Client: The target is a DUF6438 domain-containing protein from Gemmataceae. Its sequence is VRQPEACEGRMPDLWEELYRGAPFPQGHEHPAWRTMDEYQDISHGITQVGIARSACFGECPVYDAVIHASGVVQYSGRMYVPRVGDHRGRVALYGFQRLAQFICGTRFWDLAPHYDFRDAVVSDAPRSCVLVATADRRKLVSNYADAGPPELWAIAELIDLLLQGVEWEQKQAEPGAAPDTAR

The starting design is a 68-residue minibinder: MFEKAKKILEEKGEEDPREAFKEAYAVGKDEYQEFKRNHPDASSEEVEEVKREMIDILTDFLMRNFAR

Backbone model:
Amino acid sequence: VRQPEACEGRMPDLWEELYRGAPFPQGHEHPAWRTMDEYQDISHGITQVGIARSACFGECPVYDAVIHASGVVQYSGRMYVPRVGDHRGRVALYGFQRLAQFICGTRFWDLAPHYDFRDAVVSDAPRSCVLVATADRRKLVSNYADAGPPELWAIAELIDLLLQGVEWEQKQAEPGAAPDTAR
Amino acid sequence: MFEKAKKILEEKGEEDPREAFKEAYAVGKDEYQEFKRNHPDASSEEVEEVKREMIDILTDFLMRNFAR
């Protein structure tokens, strides 16, 4: 049983959770798109949406974030991001509601856990991982080089849009932050 | 507000919705920063309404193109 440090607890390690729940299948998993289940219901019940983005050949941003229905954002930036290190902030609740509404308009819950090229000729491309959670479910979906369905790309982009509007909390010192300019 | 971003989505959105979104997003951020520069005494409510408008423009575009 975990004891959270704050209201939302410690930020989960999205990559670790993804691979623990669905070990990364190399070239043999074929998450065929299935006929869409009837999505009668809406964005109610989504409590967390998260993203992680991995490195690539080039200047791809590397970071993890979880946005909670409360508006709290937990963030860890590593490379090619304007904000490095662990941070906490807040996003407008309206933004979270629009994100949840969008996700409910997709077939997210029917997606496979991993999307990769089967006979990959693409190397050194970034991977993303999207988390969506309700009280009852947690689902993570991995997308290498945007090989997955286009709505998965769109969910990730909307998360990034919301992250740009986060009001970050001040903290006493930013470990690992670049010491240079304020530019 | 966000007339440049809306124009990009309108002109390029059907042919290449992913690139249209990326461009409109970058331009919309610039438009938002210009708003903040030009209205330093805007109320919290005014700022939130502008943020909400940007979110709506971009999310509605994604809904039209990538959701049901």

What is the site like?

Consultant: It is mostly helical. The target offers nonpolar side chains such as F102, W153, L158 and L161, alongside the charged R98, E157 and E167. The binder meets them with its second and third helices and its tail. Every structure and binding effect we discuss is computed, not measured.

Client: The first trial is R18N, in the binder's second helix. How does it fare?

Consultant: It is predicted to be very damaging. R18 lies against target W153, whereas the shorter asparagine only grazes W153 and P150. Arginine's length and flat, charged tip probably suit that aromatic ring.

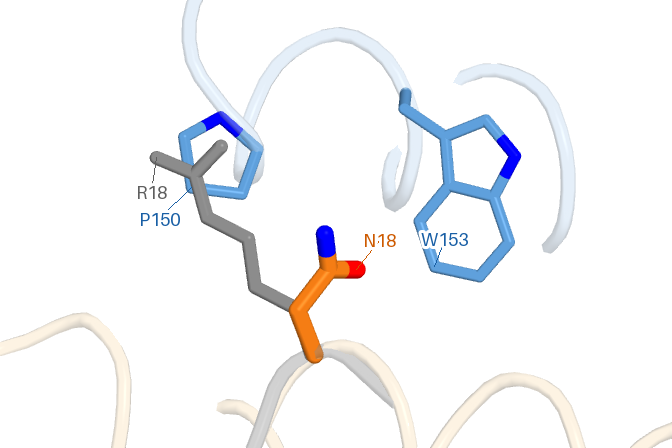
R18N beside target P150 and W153, with the old binder laid onto the new pose, the old side chain gray, the new one orange and target residues blue. Here and below, any dashes link polar atoms that lie close in one sampled model; the discussion ignores those that don't recur across predictions.

Client: What about F21L in the second helix with K51R in the third?

Consultant: The pair ranks far lower. Leucine keeps phenylalanine's contact with target W153 but loses E157, and arginine gives up lysine's salt bridge to target E167. Either loss could matter.

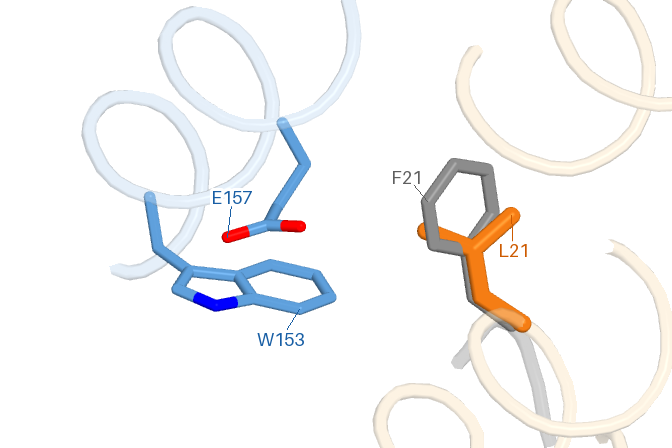
F21L with target W153 and E157.

Client: And R68T, at the binder's very end?

Consultant: It is predicted to be tolerated, with no real gain, so the starting design stays. The hydrogen bond to target G105 runs from backbone to backbone, which likely explains why threonine serves as well.

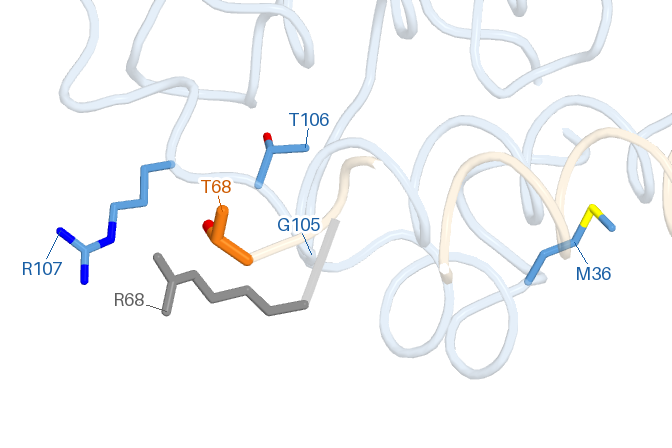
R68T near target G105, T106 and R107.

Client: What happens with K29W in the second helix and T59F in the third?

Consultant: Together they rank higher and become the running best. K29 hardly reaches target Q164, while tryptophan rests on Q164 and G165. Phenylalanine keeps threonine's contacts with target R98 and L158 and adds L99, L161 and L162. Covering those leucines plausibly helps, though neither mutation can take the credit alone.

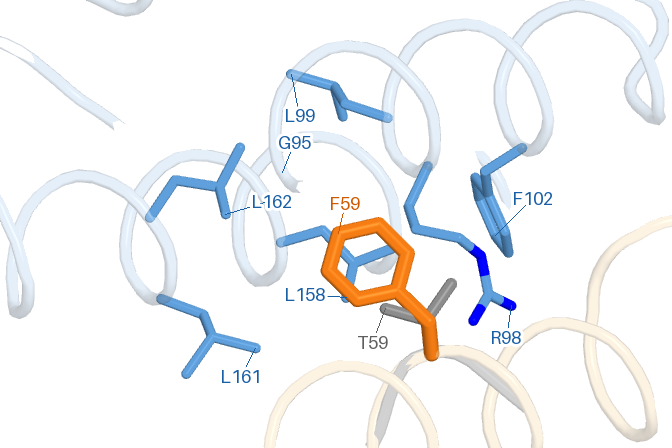
T59F among target R98, L99, F102, L158, L161 and L162.

Client: On that background, what does M63Q do in the third helix?

Consultant: It is predicted to be advantageous and is carried forward. Methionine touches target Q101 and F102, and glutamine keeps only F102. Binder Y25 and I55 also lose some packing, so the contacts don't explain the gain.

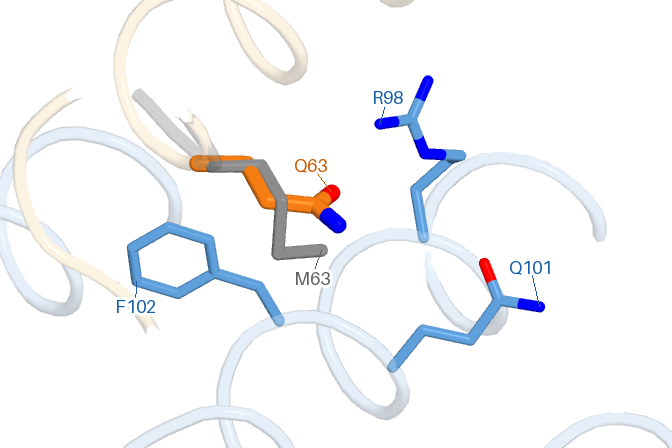
M63Q with target R98, Q101 and F102.

Client: How about K22N, in the second helix?

Consultant: It ranks about level with the running best and isn't kept. Lysine only brushes target W153, and asparagine is similarly marginal beside W153 and E157, so there seems little to lose.

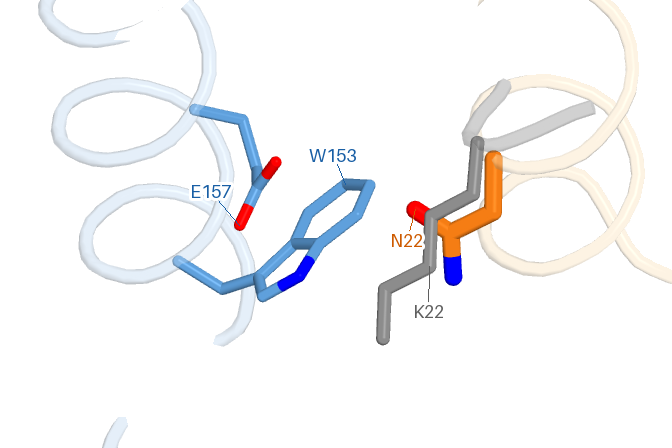
K22N beside target W153 and E157.

Client: What does F59E do?

Consultant: It ranks far lower. F59 sits among target R98, L99, F102, L158, L161 and L162. With glutamate, the binder adopts a different pose, and this residue meets target T106 instead. Burying a negative charge among leucines is probably too costly, even with R98 nearby.

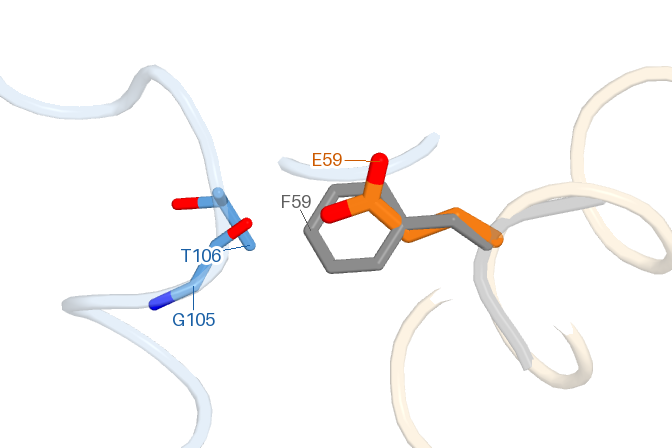
F59E with target G105 and T106, the old binder laid onto the new pose.

Client: And its neighbour, D60Q?

Consultant: That is predicted to be tolerated, leaving the running best unchanged. Aspartate's salt bridge to target R98 fades to a glancing contact, while binder I55 gains contact with target L161 and L162. The bridge looks dispensable, perhaps because binder D56 also pairs with R98.

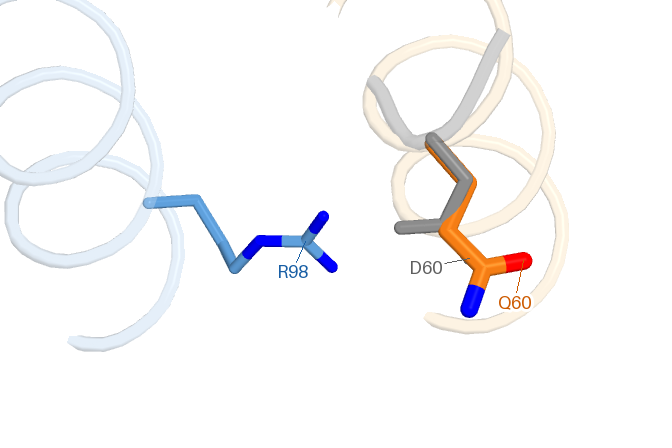
D60Q beside target R98.

Client: What about A67Y, in the tail?

Consultant: It ranks lower. Alanine touches target F102. Tyrosine adds a hydrogen bond to that residue's backbone and leans on G105 and T106, but binder R68 loses its backbone bond to G105. The ring may gain its contacts by displacing the tail.

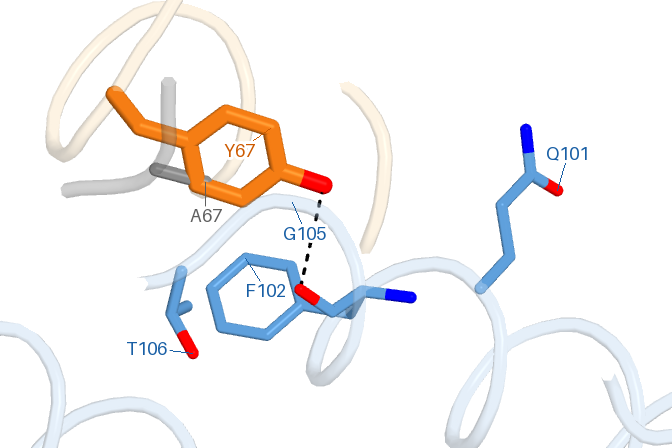
A67Y with target Q101, F102, G105 and T106.

Client: Suppose F59V comes with A67L?

Consultant: The pair ranks about the same and isn't adopted. Valine retains only target R98 and L158 from phenylalanine's patch, while leucine at 67 extends from target F102 to G105 and T106. A gain in the tail may offset a loss at 59, but the trial doesn't separate them.

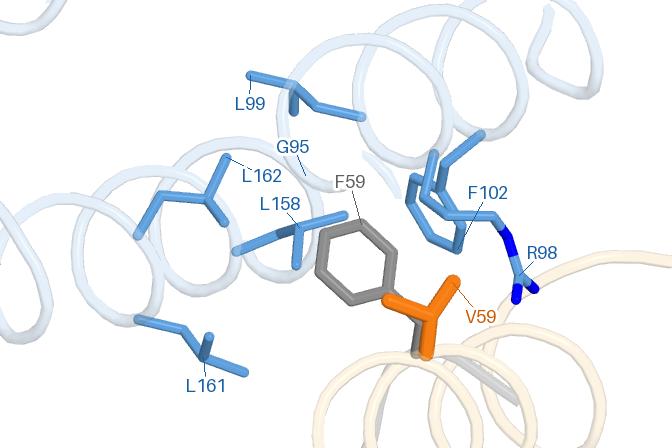
F59V among target R98, L99, F102, L158, L161 and L162.

Client: How do D56S and F59W fare, both in the third helix?

Consultant: They are predicted to be severely damaging. In the running best, D56 hydrogen-bonds to target Y94 and forms a salt bridge with R98, while F59 covers the leucine patch. The variant cannot be placed reliably, so its contacts are unknown. Serine lacks the charge and tryptophan may be too bulky, but both explanations are conjecture.

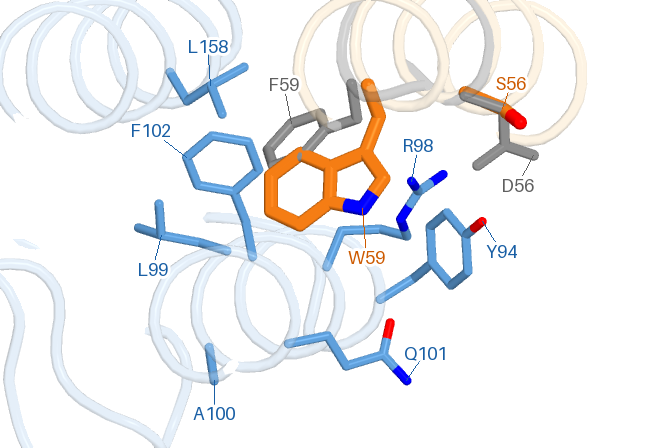
F59W and D56S near target Y94, R98, L99, F102 and L158, the variant laid onto the earlier design's pose.

Client: What about F21I with D60Q?

Consultant: That ranks far lower. F21 spans target W153, E157 and L158, whereas isoleucine reaches only W153. Glutamine again loses the salt bridge to target R98. Since D60Q alone is tolerated, suspicion falls on F21I, whose branched side chain lacks the ring's reach.

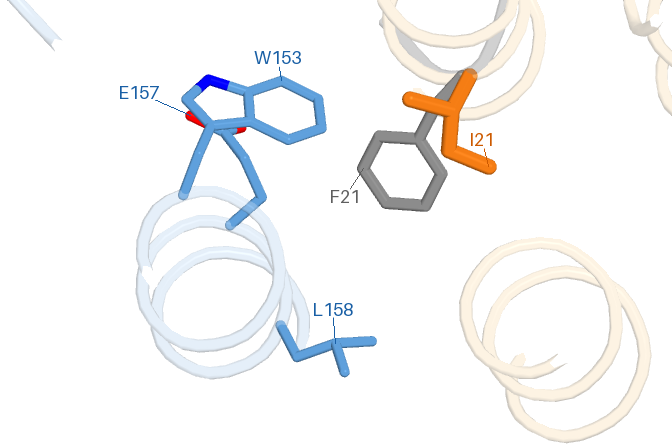
F21I with target W153, E157 and L158.

Client: And L62Y in the third helix, together with A67S?

Consultant: The combination is predicted to be strongly damaging. Tyrosine keeps leucine's target partners, F102, W153, A154 and L158, but binder F21 loses W153 and E157. Serine gives up alanine's contact with target F102 and finds no lasting replacement. Tyrosine may crowd F21, though serine could share the blame.

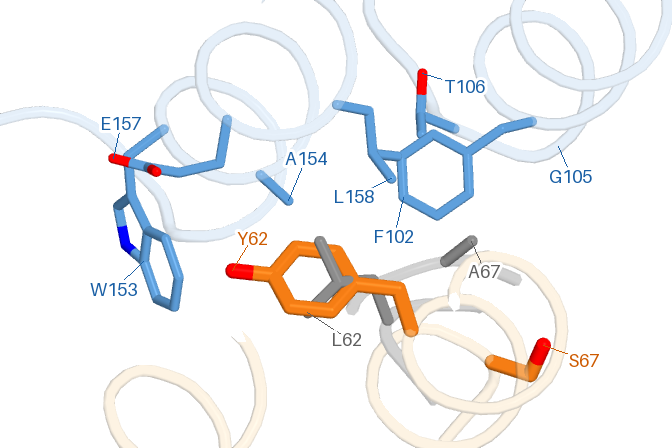
L62Y and A67S with target F102, G105, W153, A154 and L158.

Client: What comes of K22R with F59L?

Consultant: The design ranks far below the running best. Arginine settles against target W153 and gains a salt bridge to E157, but leucine holds only target F102 out of phenylalanine's patch. Uncovering the target's leucines may outweigh the new bridge, although neither mutation appears alone.

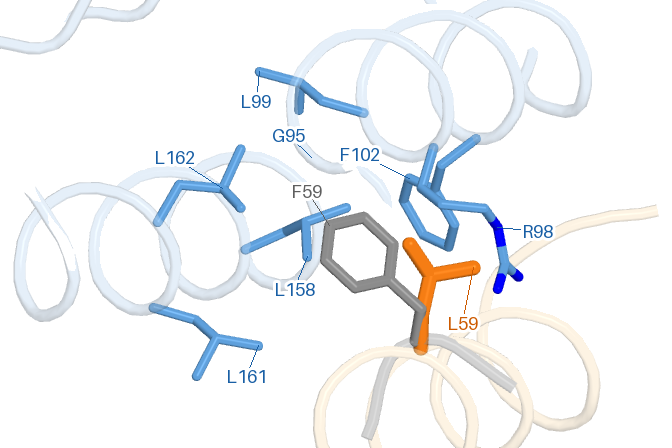
F59L among target R98, L99, F102, L158, L161 and L162.

Client: How about F66M, at the end of the third helix, with R68Q?

Consultant: They are predicted to be damaging. Methionine meets the same target residues as phenylalanine, P150, W153 and A154, while glutamine loses the backbone bond to target G105 and makes no consistent contact. The cost could come from the missing ring, the looser tail or both.

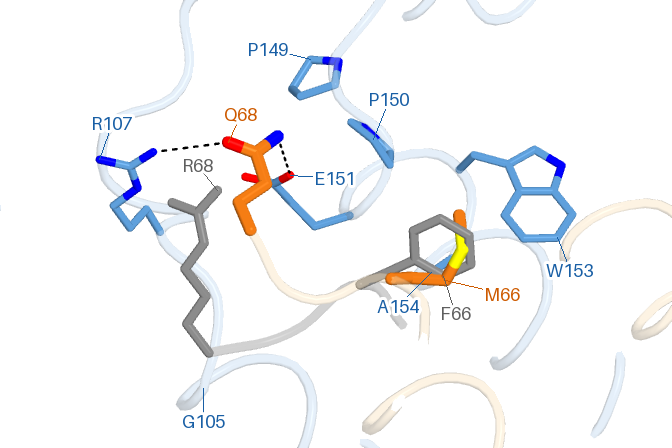
F66M and R68Q with target G105, R107, P150, W153 and A154.

Client: And Y25W in the second helix, with F59Y?

Consultant: This trial ranks far lower. Y25 lies against target L161 and hydrogen-bonds to Q164 and the backbone of D160. In the variant the pose shifts, and tryptophan lands on target R98, F102 and L158, where F59 sits in the running best. Tyrosine at 59 has no stable partner. Its hydroxyl may suit the nonpolar patch poorly, or tryptophan may compete for the space.

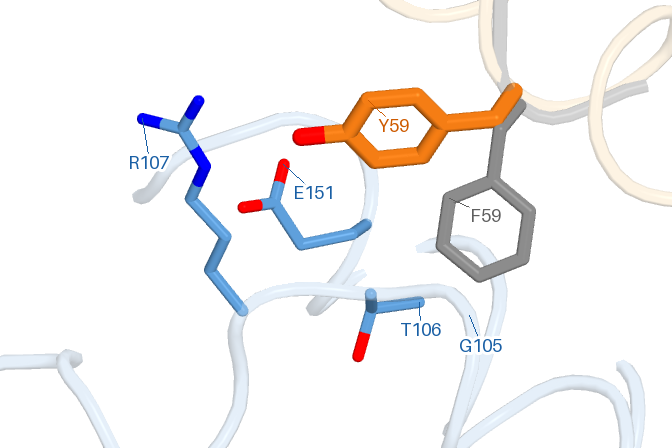
F59Y with target G105, T106, R107 and E151, the old binder laid onto the new pose.

Client: Which design is best overall?

Consultant: The one carrying K29W, T59F and M63Q, which ranks far higher than the start and has a confidently predicted interface. Its sequence is MFEKAKKILEEKGEEDPREAFKEAYAVGWDEYQEFKRNHPDASSEEVEEVKREMIDILFDFLQRNFAR

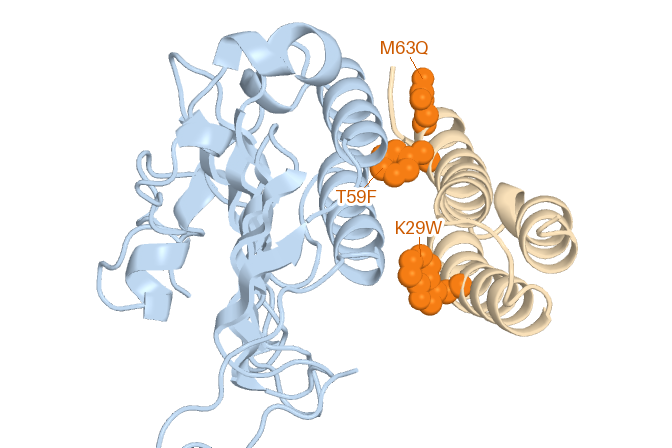
The final complex, with the target pale blue, the binder pale orange and the side chains changed by K29W, T59F and M63Q as orange spheres.

Client: So what does this target want from a binder?

Consultant: The predictions favor nonpolar coverage of its helices. Phenylalanine at binder position 59 spans the target's leucine patch, and it arrives together with tryptophan at 29, which covers target Q164 and G165. Valine at 59 is tolerated alongside A67L, but glutamate ranks far lower, as do leucine, tryptophan and tyrosine in their respective pairs.

Around target W153, they favor keeping binder R18, F21, L62 and F66: a long cationic side chain, aromatic rings and a medium-sized aliphatic one. Only R18 is tested alone, though both designs that lose the ring at 21 rank far lower.

At the edges, the favored design has glutamine at 63 and keeps the polar contacts of binder Y25 and D56, plus the tail's backbone bond to target G105. Binder positions 22, 60 and 68 each accept a neutral polar replacement. Avoid tyrosine at 67, and be wary of bulk that adds contacts while dislodging a neighbour's.